# Side-chain swaps in a minibinder against TrmO

The target was TrmO from Thermotogota, a tRNA (N6-threonylcarbamoyladenosine(37)-N6)-methyltransferase; the sequence used may represent a single domain. The binder was a helical protein of 65 residues. All structures and outcomes here were computed rather than measured, so every effect on binding is a prediction.

Target sequence: MNIQYKPIGIVHSPYVEKSQAPRQGVLNEKHEFVIEVFQDFSEGLDGIEQYDYLIVLCHFHQSQFKGLKIFPHGSSEKRGVFATRSPNHPNPIAFSVAKLIRREGNSLIVKCMDAINGTPVLDIKPYIPSLDSKP

Starting binder: MSEAERRRWRREYAWIFRFLAFARREMLKGDPEKYRELRREAVRLIKKGVEPADAWDELLRALRR

The two are predicted to dock like this:
Amino acid sequence: MNIQYKPIGIVHSPYVEKSQAPRQGVLNEKHEFVIEVFQDFSEGLDGIEQYDYLIVLCHFHQSQFKGLKIFPHGSSEKRGVFATRSPNHPNPIAFSVAKLIRREGNSLIVKCMDAINGTPVLDIKPYIPSLDSKP
Amino acid sequence: MSEAERRRWRREYAWIFRFLAFARREMLKGDPEKYRELRREAVRLIKKGVEPADAWDELLRALRR
């Protein structure tokens, strides 16, 4: 079995290198990002503007997998990678809940991302609080 | 500003102009006056030494207008 995905778009970001990316999510609220959705997928954006938040799945194209257990920040105990949001995963998929500010054609202007410039977008889904937010 | 710092800023700002070219084609529908305005603003921010991420924010705000 061979699993392959195609990018549906690219993130335009003020961060061109990982060292410039926000160390914490609080910086995501300040900067806007542009999600370019490729023309071939443009019809998939119909209706997207009714949502305040989007789930954006990206490829960590610069990630290097180092094993299934890591030390979380400041911990002396290892944790399995699936109990973390570390890029250190067998399939390096970034999960962001992005605030949709506006749509301009095939471009989505969003906040609350920390992707570097050129990050491939794999998929976009609406964030639905009644489904996605669990107490 | 050091020579190394100037080289860093040139590298980091070049992508802004590439983004503006993309925006001209895809978001502004080729509006040449709006594109020129944004390009002038980008040059102004760079000459003032505004950090790349802050300059990005200013340009996105201007793009909304």

The starting design met the target with helices 1 and 3. On helix 1, Trp15 lay against the target's loop residues Pro14 and Val16, Phe22 against its strand residues His12 and Glu36, and Met27 against its Glu104.

On helix 3, Trp56 covered the target's His12, Ser13, Pro14 and Val34 and hydrogen-bonded to the backbone of its Glu32. Binder Ala53 touched target Pro14 and His31, and binder Asp57 hydrogen-bonded to that histidine. Further along, Leu60 rested on target Glu32, and Arg64 sat against the like-charged target Arg102.

## 1. F19V/F22M

With F19V/F22M, the binder's engagement with the target was predicted to be impaired. Both swaps removed aromatic rings from helix 1, where Phe22 had touched target His12 and Glu36 and Phe19 had no steady partner. The variant could not be placed reliably, and neither swap could be blamed alone. The start remained the running best.

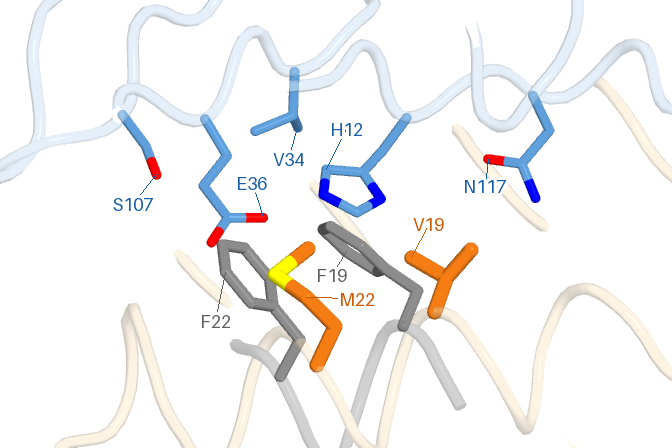
F22M and F19V near target His12, Val34, Glu36, Ser107 and Asn117, with old side chains in gray, new ones in orange and target residues in blue. Here and below, any dashes link polar atoms that lie close in one sampled model; the text follows the consensus of the predictions, so the two can differ.

## 2. F19P/M27I

Against the target, the F19P/M27I form was predicted to perform worse than the running best. Proline may have disturbed helix 1, and branched isoleucine may have reached target Glu104 less easily than Met27 had. No dependable pose emerged to support either idea.

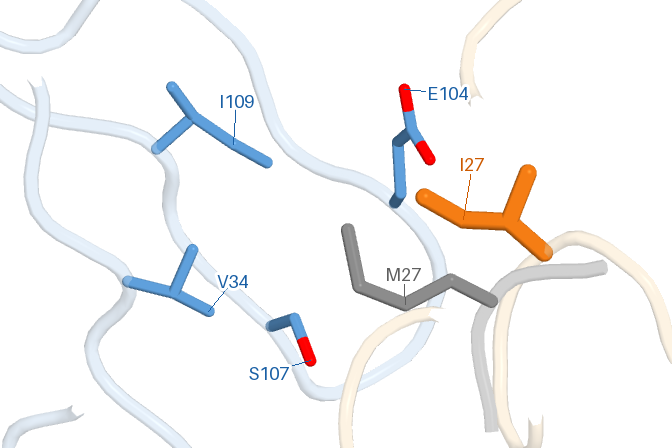
M27I, overlaid on the earlier design's pose, near target Val34, Glu104, Ser107 and Ile109.

## 3. F22E

In the model, F22E rendered the binder less sticky toward the target. It replaced the ring lying on target His12 and Glu36 with a carboxylate. The new placement was uncertain, but lost packing and repulsion from Glu36 were plausible causes.

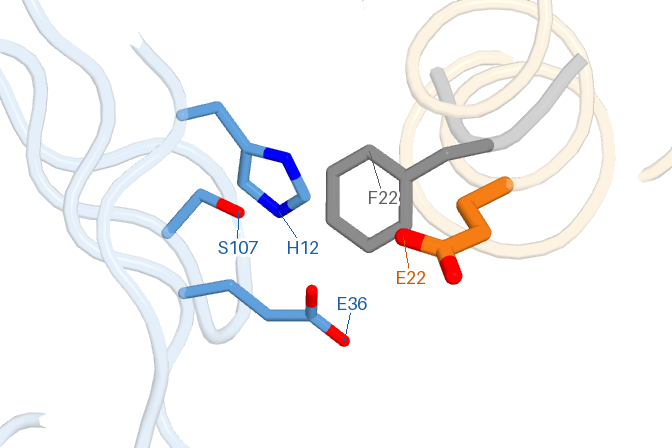
F22E beside target His12, Glu36 and Ser107.

## 4. W15A/F22Y/P32E/A53E

W15A/F22Y/P32E/A53E: predicted binding deteriorated versus the running best. Three contacting binder residues, Trp15, Phe22 and Ala53, changed along with Pro32 of helix 2, which had no lasting target contact. With four swaps and no trustworthy pose, the result said little about any one of them.

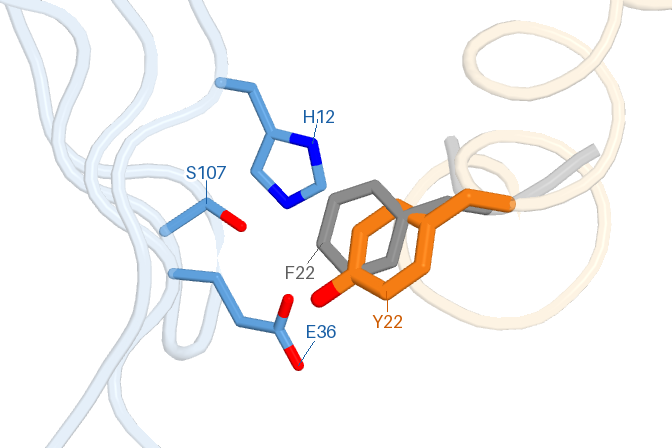
F22Y, overlaid on the earlier design's pose, near target His12, Glu36 and Ser107.

## 5. F19Q/A53E

Next came F19Q/A53E, which tended to worsen computed binding. Binder Ala53 had fitted against target Pro14 and His31, where a longer, charged side chain may have been hard to accommodate. Glutamine also made helix 1 less hydrophobic. The complex was too uncertain to separate these effects.

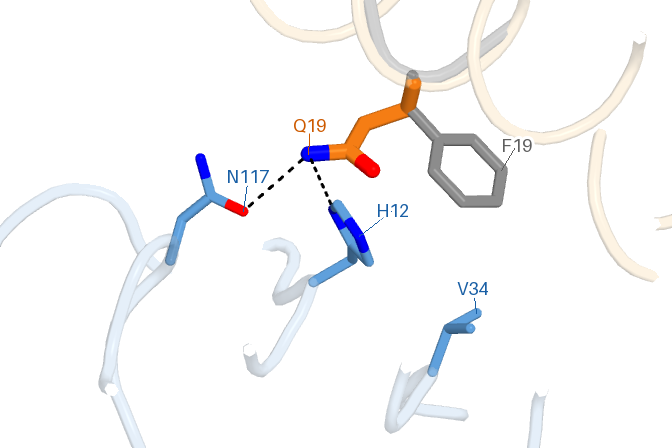
F19Q near target His12, Val34 and Asn117.

## 6. L60F

The predicted binding outlook for L60F was negative. Leu60 on helix 3 had rested on target Glu32, and the variant found no convincing position. Both side chains are hydrophobic, so the ring's size or shape was the likelier problem. The start was still the running best.

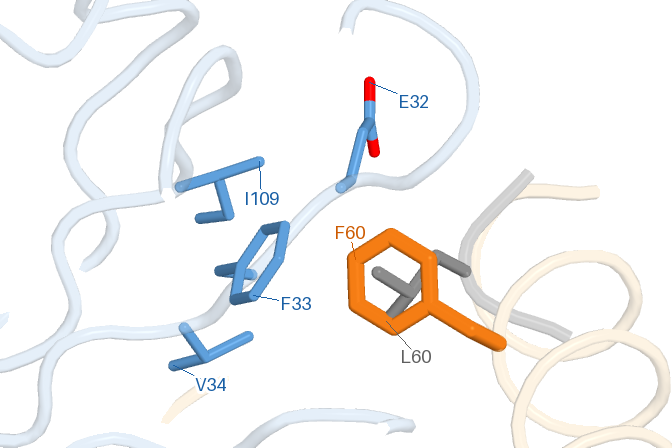
L60F near target Glu32, Phe33, Val34 and Ile109.

## 7. E12S/E26A

Once the binder took on E12S/E26A, its predicted engagement was greatly enhanced. Neither helix 1 position made much contact. Glu12 had grazed target Gln20, and Ser12 brushed that residue, Pro14 and Val16. Glu26 had no steady partner, and Ala26 only skimmed target Ser107.

The larger changes lay nearby. Binder Arg8 settled against target Glu17 and Gln20, and binder Arg11 formed a salt bridge with Glu17, although Trp15 lost touch with target Pro14. Removing two negative charges may have eased the approach to a glutamate-rich surface. Both swaps were carried forward, their separate shares unknown.

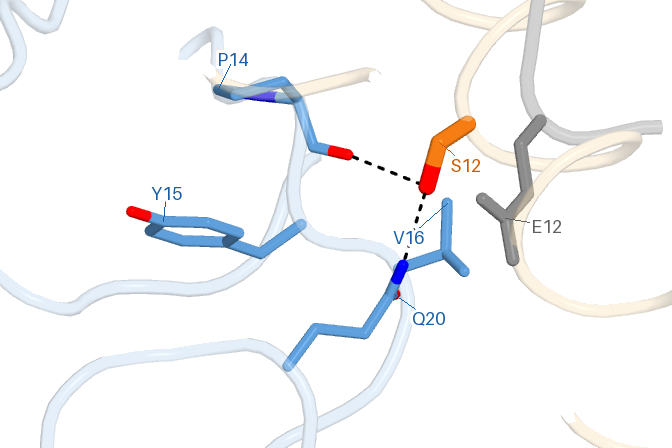
E12S beside target Pro14, Tyr15, Val16 and Gln20.

## 8. W15A

The W15A form performed better than the running best in the prediction. On helix 1, Trp15 had by then been touching target Val16 and Asn117, and alanine kept only Asn117. The contacts did not explain the gain, though the bulky indole may have fitted awkwardly against these loops. The swap was kept.

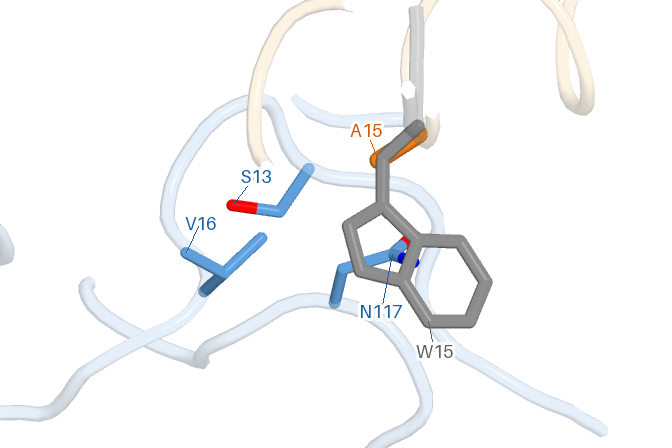
W15A near target Ser13, Val16 and Asn117.

## 9. R8H/F22V

As modelled, R8H/F22V made the binder far less sticky toward the target. Arg8 had lain along target Glu17 and Gln20, with a salt bridge to the former; the shorter, mostly neutral histidine reached only Gln20. Val22 retained target His12 but lost Glu36, and binder Ser12 lost a hydrogen bond to target Gln20.

New contacts from binder Met27 to target Ser107 and from binder Ala53 to target His31 apparently could not compensate. The pair was dropped.

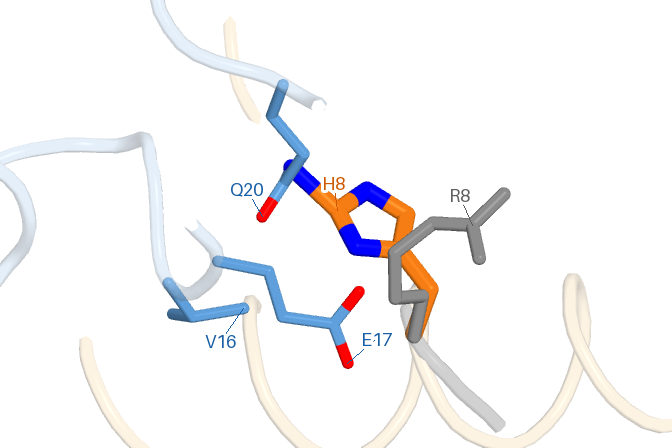
R8H beside target Val16, Glu17 and Gln20.

## 10. A15Q/F19I/F22Y/L60F

A15Q/F19I/F22Y/L60F: computed binding deteriorated sharply versus the running best. All four positions had been in contact, including Phe19, now on target His12 and Val34, and Leu60, on target Glu32 and Val34. No reliable complex showed what replaced those contacts. L60F had been unfavorable alone and may have contributed again. The running best was unchanged.

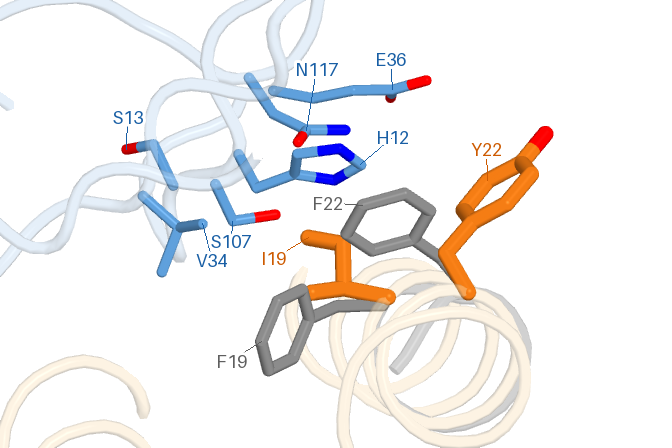
F22Y and F19I, overlaid on the earlier design's pose, near target His12, Ser13, Val34, Glu36, Ser107 and Asn117.

## 11. A15L/F22Y/M27F/I46M

Then came A15L/F22Y/M27F/I46M, which tended to improve predicted binding. Leu15 kept alanine's contact with target Asn117 and added Pro14 and Val16, suggesting that a medium-sized hydrophobic group suited the site. Tyr22 preserved the ring contacts with target His12 and Glu36 and added a hydrogen bond to Ser107. Phe27 spread across target Glu104, Ser107 and Ile109, where methionine had reached only Glu104. Position 46 on helix 2 made no steady target contact either way.

Elsewhere, binder Ile16 met target Pro14, and binder Asp57 hydrogen-bonded to the backbone of target Glu32. Binder Arg64 reached target Ile109, and its charge no longer sat close to that of Arg102. Binder Arg11 lost its salt bridge to target Glu17. All four swaps were carried forward, with no single one shown to be responsible.

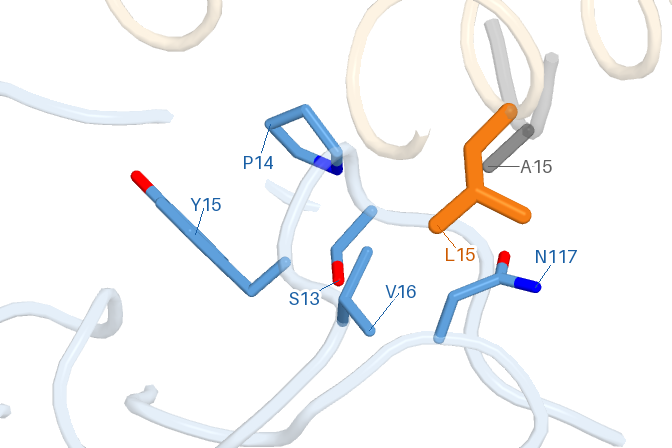
A15L among target Ser13, Pro14, Tyr15, Val16 and Asn117.

## 12. F19Y

For F19Y, the computed binding outlook was strongly negative. Tyrosine on helix 1 touched target His12 and Val34 just as phenylalanine had, while binder Arg64 lost target Ile109. That small change hardly explained so large a drop. Possibly the hydroxyl was buried without a hydrogen-bond partner. Phe19 stayed.

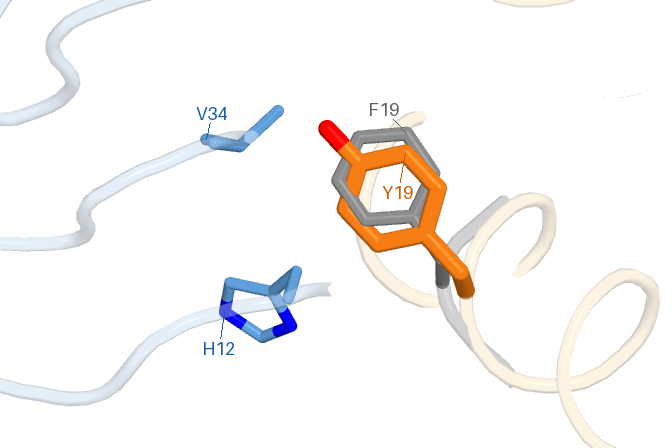
F19Y beside target His12 and Val34.

## 13. R8S/R11Q/A26P/D57E

With R8S/R11Q/A26P/D57E, engagement was expected to be impaired. Ser8 hydrogen-bonded to target Gln20 but gave up arginine's packing and its salt bridge to Glu17. Gln11 still touched target Val16, and Pro26, a poor helix former, still only grazed target Glu104 and Ser107. On helix 3, Glu57 lost the hydrogen bond to target His31, although it kept the one to the Glu32 backbone and now leaned on that like-charged residue.

Binder Phe27 gained target Val34, and binder Lys29 paired with target Glu104. However, the links from binder Ser12 to target Gln20 and from binder Asp54 to target Lys30 disappeared. The polar losses may have outweighed the gains, and the variant was set aside.

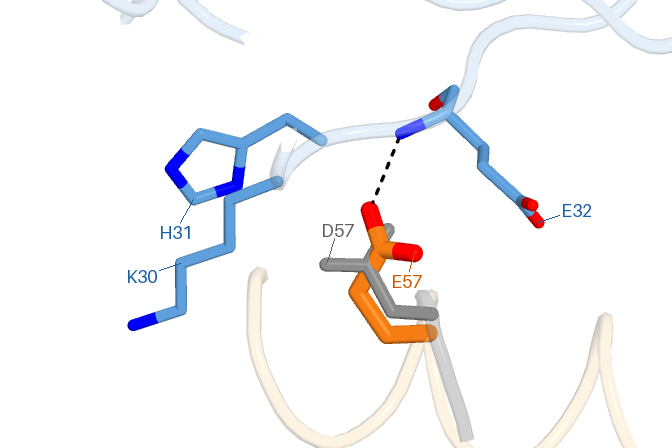
D57E beside target Lys30, His31 and Glu32.

## 14. L15N/Y22R/W56F/R64S

The L15N/Y22R/W56F/R64S form was predicted to perform far worse than the running best. Asn15 traded packing against target Pro14 and Val16 for hydrogen bonds to the Pro14 backbone and Asn117. Arg22 formed a salt bridge with target Glu36 but lost His12 and Ser107.

Phe56 still covered the target's His12 to Pro14 stretch and also touched Glu32 and Val34, but without the indole NH it lost the hydrogen bond to the Glu32 backbone. Ser64 hydrogen-bonded to target Arg102 and Glu104, giving up Ile109 and a salt bridge to Glu32. The binder shifted, and the new polar contacts seemed a poor exchange for the original fit. None of the swaps was kept.

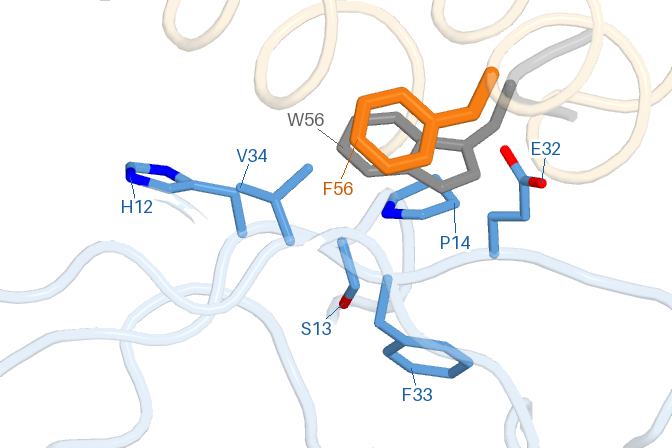
W56F among target His12, Ser13, Pro14, Glu32, Phe33 and Val34.

## 15. S12M

In the prediction, S12M left the binder less sticky toward the target. Ser12 on helix 1 had hydrogen-bonded to the target's Pro14 backbone and to Gln20. Methionine replaced those bonds with packing against target Pro14, Tyr15 and Gln20, and binder Arg8 stopped packing against target Glu17. A small polar residue seemed to suit this spot better than a long one, in keeping with the earlier replacement of glutamate. Serine stayed.

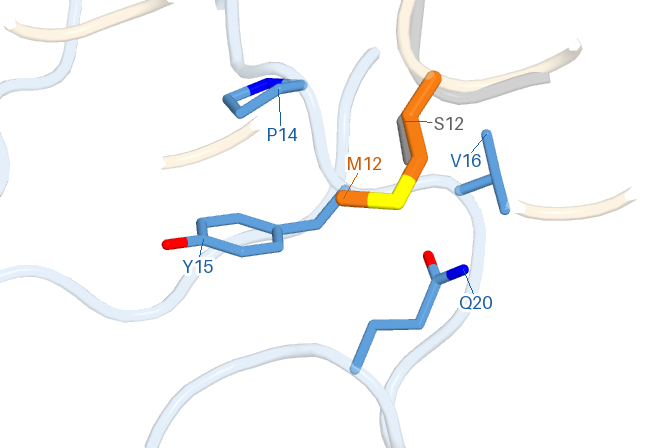
S12M beside target Pro14, Tyr15, Val16 and Gln20.

## 16. P52L

P52L: modelled binding deteriorated greatly versus the running best. Proline and leucine alike only brushed target Pro14, yet the binder moved, and its Arg8 lost target Glu17 and Gln20, salt bridge included. Pro52 may have mattered indirectly, by setting the geometry of helix 3. The swap was discarded.

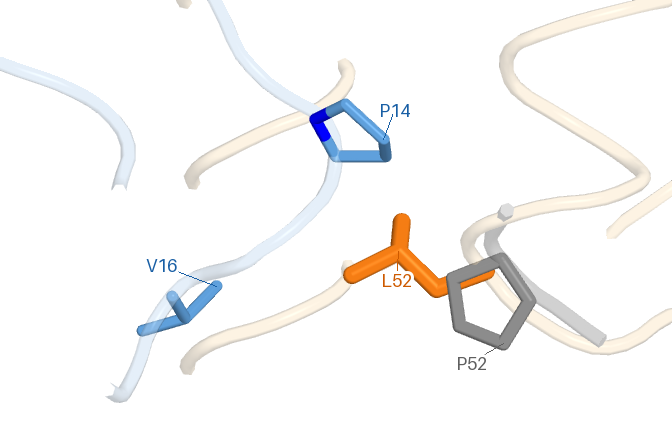
P52L near target Pro14 and Val16.

## The final design

The overall best was variant 11, carrying E12S/W15L/F22Y/E26A/M27F/I46M relative to the start. It was predicted to bind far better than the starting design, and its interface was modelled with confidence.

Final binder: MSEAERRRWRRSYALIFRFLAYARRAFLKGDPEKYRELRREAVRLMKKGVEPADAWDELLRALRR

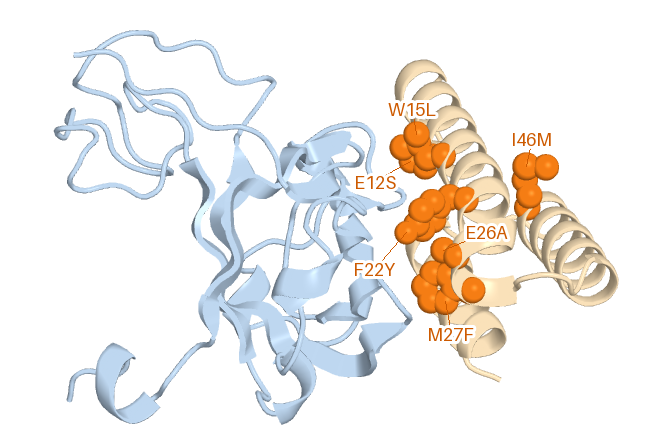
The whole final complex, with the target in pale blue, the binder in pale orange and side chains that differ from the start as orange spheres.

## What this target wants from a binder

Along helix 1, the predictions favored a long cation at position 8 for target Glu17 and a small hydrogen-bonding residue at 12 for target Pro14 and Gln20. At 15, alanine beat tryptophan, and leucine belonged to the best combination. They favored aromatic rings over the target's strands: binder Phe19 on His12 and Val34, binder Tyr22 on His12, Glu36 and Ser107, and binder Phe27 on Glu104, Ser107 and Ile109. Leu15, Tyr22 and Phe27 were supported only as part of a group.

On helix 3, the favored design kept Pro52, a small Ala53 against target Tyr15, and Leu60 against target Glu32 and Val34. Trp56 supplied both broad packing and a backbone hydrogen bond. Binder Asp54, Asp57 and Arg64 paired with target Lys30, His31 and Glu32 respectively, though none of these three, nor Trp56, was swapped alone.

Single swaps argued against methionine at binder position 12, tyrosine at 19, glutamate at 22, leucine at 52 and phenylalanine at 60. More broadly, the predictions favored keeping acidic residues off the contact face of helix 1 and matching side-chain size and shape to each site, since added contacts did not reliably mean better predicted binding.